The target is a cupin domain-containing protein from Enterobacteriaceae.

Target sequence: MKTSTHLFTRKSTECPDLATTFLDGSSRNAVILHSSAIGIGTYNPGWRWSLHAGTMTGKPSERHVGYIISGEMMVRDSDGNENLVHAGEAFEVAENHDAWVVGDTPCVALDFIHLLR

Starting binder: SDEFVEELLREMDEAVEEAESEGLEEIPEDYVEQAYRLAGIIREAEESGAFAGDEEKRENYERVLRETVENFREMIRVLEDQNN

The two are predicted to dock like this:
Amino acid sequence: MKTSTHLFTRKSTECPDLATTFLDGSSRNAVILHSSAIGIGTYNPGWRWSLHAGTMTGKPSERHVGYIISGEMMVRDSDGNENLVHAGEAFEVAENHDAWVVGDTPCVALDFIHLLR
Amino acid sequence: SDEFVEELLREMDEAVEEAESEGLEEIPEDYVEQAYRLAGIIREAEESGAFAGDEEKRENYERVLRETVENFREMIRVLEDQNN
């Protein structure tokens, strides 16, 4: 019989539960813990959510919580306001946003998904 | 390339049938929808010549389709583990 107590869970993004390559070759590894899922992405110069991720799903972007480890990411919200997010910054953006890597530097970023149980 | 896409769609269909036969109540249908959408994108790109001279782009698109199938299977394993 399997019993779940969830006192402690550990996973490595090097051995992800889900691995995604985006249409431009950028990548994201995600681990699914008990109350949360955590992704780490390496987004190449030229990566754009609407072109390389949204095309895959055919659905609008969902509310997103992220943290930029290195590089920069431009985020355009549903009202069209653009916000540049720098390394060391956390951000949250409502659904129906777009996002893209600016300049020639790759962006490495975490994302956080809360799982209701 | 067309044979590649057809084989991956067959693998997806088989995985769905297997999960359903095992009684799994929650099939992650978004992955199935994505696989079929990606297959259509790849076929249209082949027909329109969008991959001409850009083999890396073709390889990336095909990799995404393969990973979609693999992620479906992995999510099934996660869901089965959580329910057992």

Every structure and binding outcome here is a computational prediction, not a measurement.

## Glutamate at 34

Does Q34E in the binder favour binding or disfavour it? It is predicted to disfavour it, compared with the starting sequence, our baseline. Q34, in helix 2, rests against the target's M56, while the variant cannot be placed reliably. A charge may be unwelcome beside that nonpolar methionine.

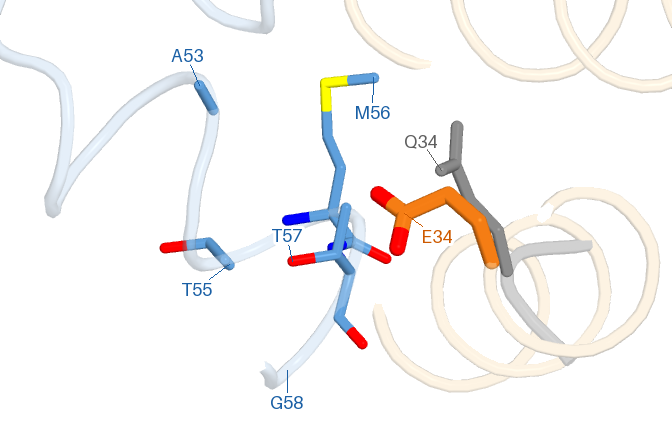
Q34E overlaid on the baseline pose, with the old side chain gray, the new one orange and target residues, including M56 and T57, blue. In every panel, a dashed line is a polar contact in that particular model; only those that persist from model to model count as bonds in the text.

## Positions 33 and 67

Is binding preserved with E33D and E67H together? No, predicted binding is reduced. In the baseline, E33 in helix 2 forms a salt bridge with target K59, and E67 in helix 3 hydrogen-bonds to target T21. Both interactions probably depend on reach, but this design's pose is uncertain, and neither replacement can be blamed alone.

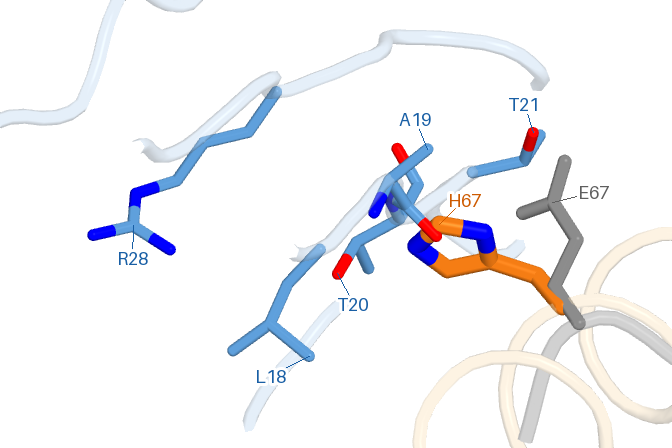
E67H overlaid on the baseline pose, near target A19, T20 and T21.

## Serine at 74

Is E74S worth making? Probably, yes: a large gain in binding is predicted. E74, in helix 3, presses against the target's D17, bringing negative charges together. Serine instead hydrogen-bonds to that residue's backbone, apparently trading repulsion for attraction. This design becomes the baseline.

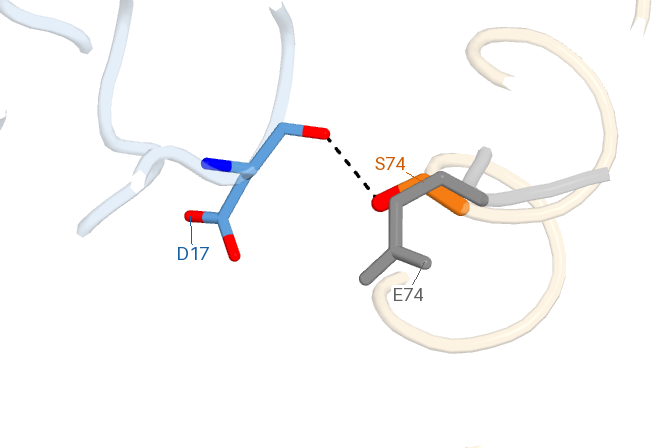
E74S beside target D17.

## Glycine at 61

Would you expect Y61G to hurt the interaction? Yes, it is predicted to hurt badly. Y61, in helix 3, lies against the target's L23, and without it no dependable pose emerges. Glycine offers no side chain to cover the leucine and may also loosen the helix.

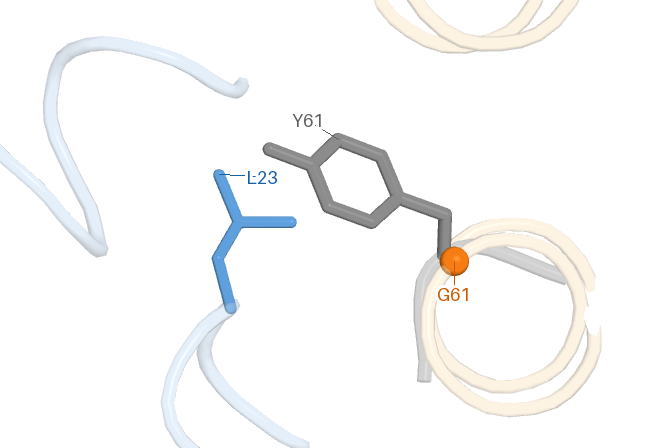
Y61G overlaid on the baseline pose, beside target L23.

## Alanine at 78

Does V78A work for binding or against it? Against it, by prediction. V78, in helix 3, touches both D17 and I32 of the target, whereas alanine reaches only I32. Valine's branched side chain seems to fill this space better.

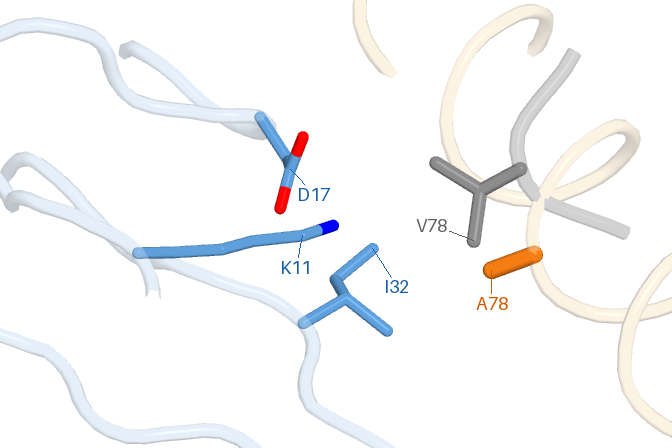
V78A with target K11, D17 and I32.

## Positions 67 and 78

Does binding hold up under E67W with V78R? No, it is predicted to fall sharply. E67 hydrogen-bonds to the backbone and side chain of target T21, and V78 meets target D17 and I32. The variant has no trustworthy placement. Tryptophan's bulk or arginine's charge beside an isoleucine could each be responsible.

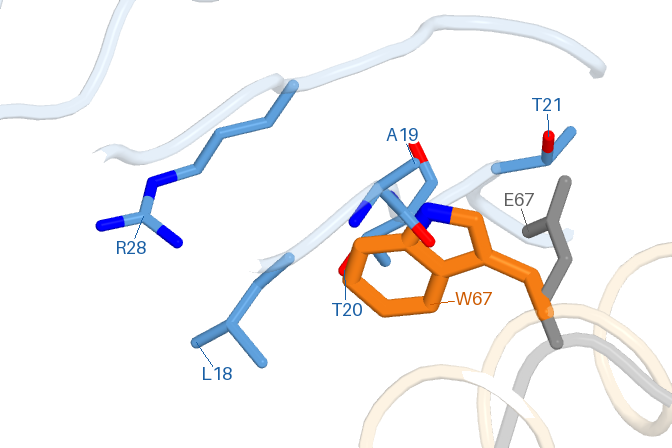
E67W overlaid on the baseline pose, near target T20, T21 and R28.

## Glutamine at 67

What about E67Q: is it worthwhile? Probably, since predicted binding improves. Glutamine keeps the hydrogen bonds to target T21 and the contact with target T20, though it packs less against T21. The contacts alone do not explain the gain; perhaps a neutral amide sheds water more easily than a carboxylate. E67Q joins E74S in the baseline.

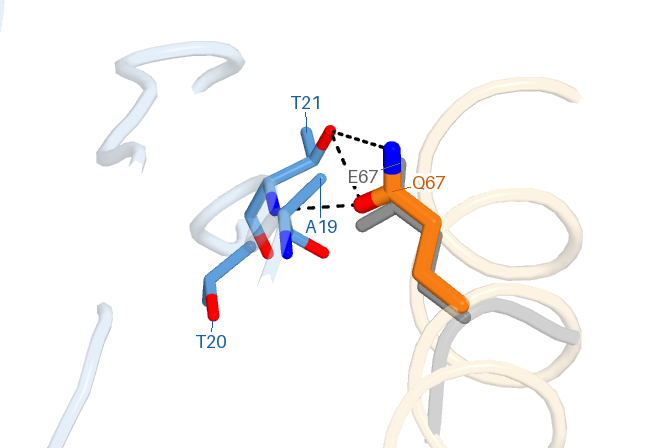
E67Q with target A19, T20 and T21.

## Glutamine at 37

Is R37Q likely to harm the interaction? Yes, modelled binding weakens. R37, in helix 2, lies along the target's T57 and G58. The shorter glutamine meets target M56 instead, while the binder's Q34 picks up T57. That rearrangement apparently cannot make up for arginine's reach.

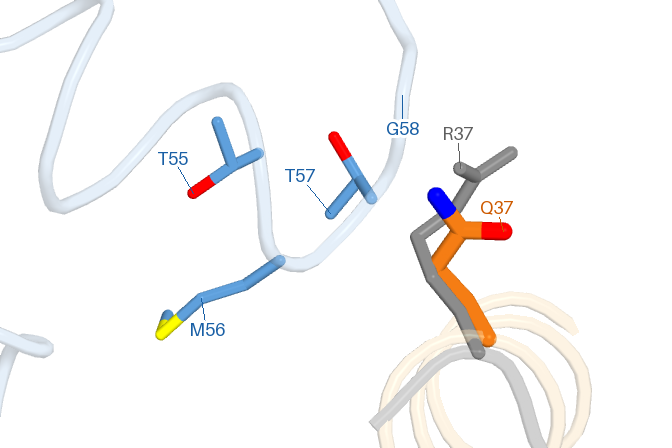
R37Q with target M56, T57 and G58.

## Threonine at 41

Does I41T favour binding or disfavour it? The prediction strongly disfavours it. I41, in helix 2, sits against the target's T55, but threonine makes no lasting contact with the target. Although similarly branched, it is smaller and more polar, suggesting that nonpolar bulk matters here.

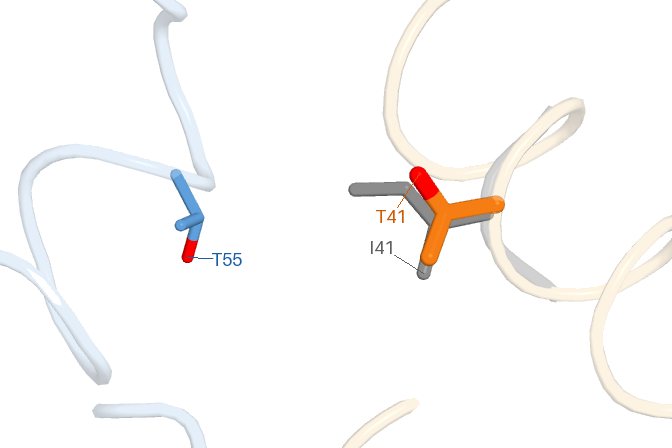
I41T beside target T55.

## Positions 41 and 63

Is binding maintained with I41E and R63Y? No, a large loss is predicted, and the binding arrangement is uncertain. In the baseline, I41 touches target T55, and R63 in helix 3 touches target T21. I41T makes the loss of isoleucine a reasonable suspect, but the tyrosine may contribute too.

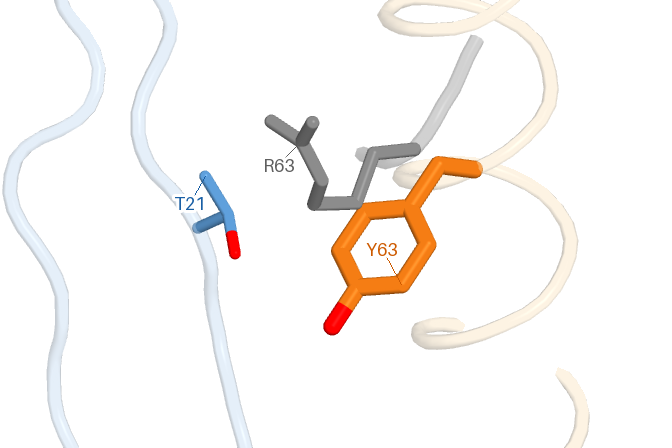
R63Y beside target T21.

## Positions 60 and 82

Is it worth pairing N60Y with Q82F? Probably not; predicted binding drops steeply. Near opposite ends of helix 3, N60 grazes target T21 and the L23–G25 stretch, while Q82 hydrogen-bonds to the backbone of target L33. Phenylalanine's side chain cannot make that bond, and tyrosine may crowd its neighbours, but without a reliable pose either explanation is tentative.

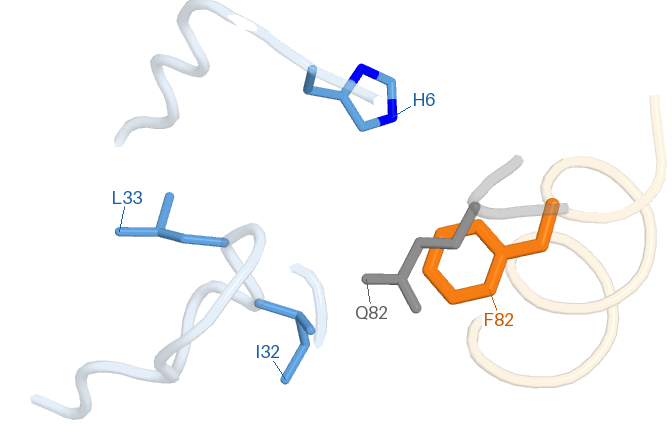
Q82F overlaid on the baseline pose, near target H6, I32 and L33.

## Histidine at 74

Can you say whether S74H will hurt the interaction? It is expected to, severely. Serine's hydrogen bond to the backbone of target D17 gives way to histidine packing against that aspartate and bonding to its side chain. Meanwhile, binder R63 loses target T21, and binder V78 loses D17. The larger ring may nudge helix 3 out of place.

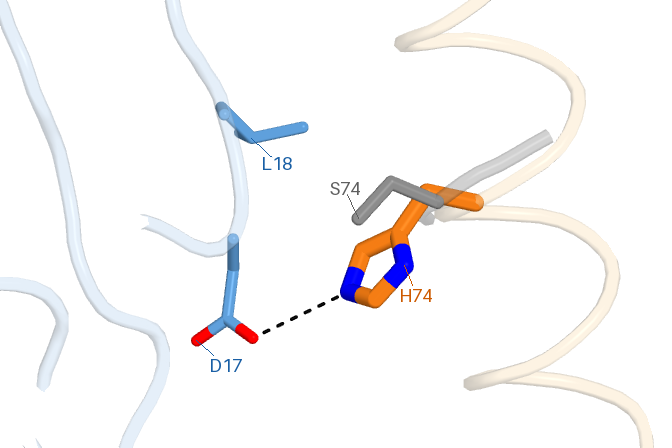
S74H with target D17 and L18.

## Positions 64 and 71

Do V64L and N71D together help binding or hinder it? They are predicted to hinder it greatly, leaving no convincing pose. In helix 3, V64 contacts target T21 and M56, while N71 rests on target L18 and hydrogen-bonds to the backbone of target A19. Leucine may be too large, and aspartate lacks asparagine's hydrogen-bond donor; this design cannot separate the effects.

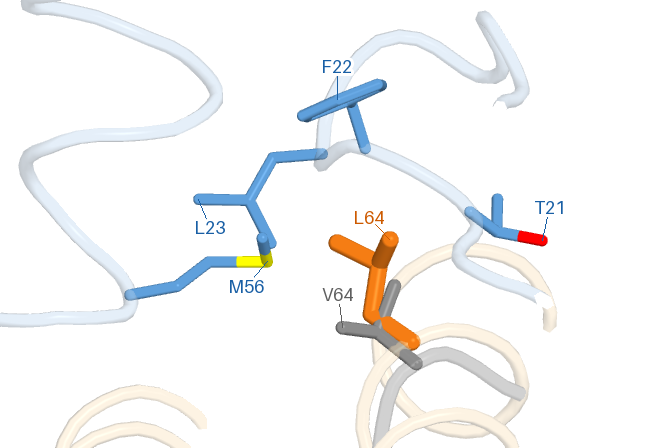
V64L overlaid on the baseline pose, near target T21, L23 and M56.

## Positions 33 and 34

Is binding preserved in the design with E33R and Q34V? No, computed binding is much reduced. Arginine hydrogen-bonds to the backbone of target T57, but the salt bridge with target K59 becomes a close meeting of positive charges. Valine retains glutamine's contact with target M56, and binder Q67 gains target A19. Repulsion is a plausible cause, though neither replacement is tested alone.

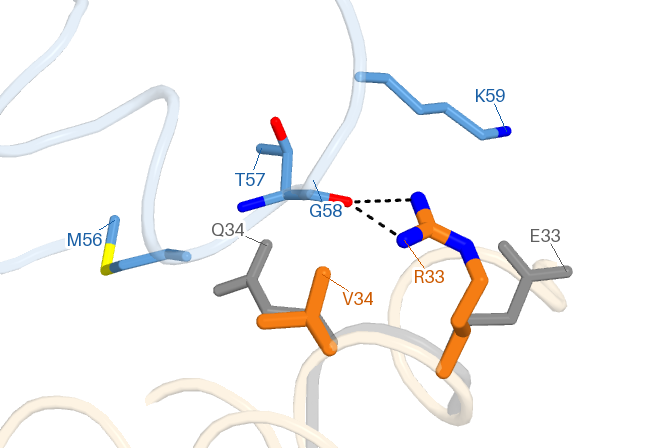
E33R and Q34V with target M56, T57 and K59.

## Leucine at 71

Would N71L pay off? Probably not; binding is predicted to fall a long way, and the pose is unresolved. Leucine might still cover the target's L18, but its side chain cannot reproduce asparagine's hydrogen bond to the backbone of target A19. As with N71D, losing the amide may be the problem.

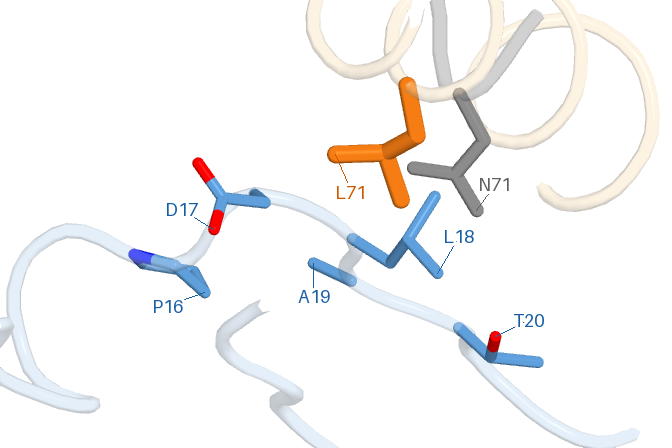
N71L overlaid on the baseline pose, near target L18 and A19.

## Positions 38 and 64

Do you think L38K with V64A will hurt the interaction? No, the pair is predicted to help, and both enter the baseline. Lysine, in helix 2, keeps leucine's contact with target M56, presumably through its hydrocarbon stem. Alanine only brushes target T21 and M56, where valine sat snugly.

Elsewhere, binder Q34 shifts from target M56 to T57, binder N60 gains target G25, and binder Q67 gains target A19. The helices may settle more comfortably, but the credit belongs to the pair.

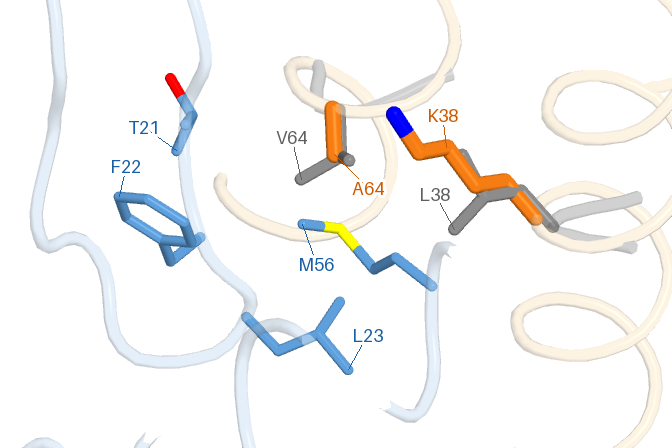
V64A and L38K with target T21, L23 and M56.

## What this target wants

The best design carries L38K, V64A, E67Q and E74S. It has a confidently modelled interface and is predicted to bind far better than the start.

Final binder: SDEFVEELLREMDEAVEEAESEGLEEIPEDYVEQAYRKAGIIREAEESGAFAGDEEKRENYERALRQTVENFRSMIRVLEDQNN

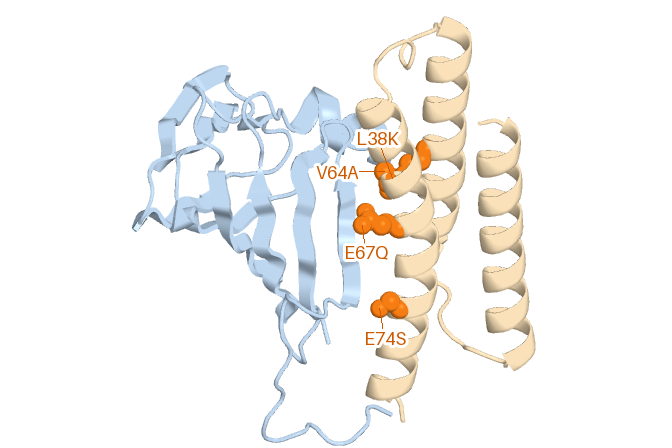
The whole final complex, with the target pale blue, the binder pale orange and side chains that differ from the start as orange spheres.

Along binder helix 3, the predictions favour neutral polar side chains that hydrogen-bond to the backbone of the target's D17–T21 strand: glutamine at 67, asparagine at 71 and a small serine at 74. Around them, Y61 covers target L23, M75 and V78 cover target I32, and Q82 bonds to target L33 and R117.

On helix 2, they favour an acid at 33 facing target K59, with glutamine at 34, a long arginine at 37 and nonpolar isoleucine at 41 against the target's T55–G58 stretch. Lysine at 38 is favoured in combination with alanine at 64.

They argue against like charges beside target D17 or K59, trimming the binder's side chains at 37, 41, 61 or 78, and putting bulky or nonpolar groups where the binder hydrogen-bonds to the target's strand.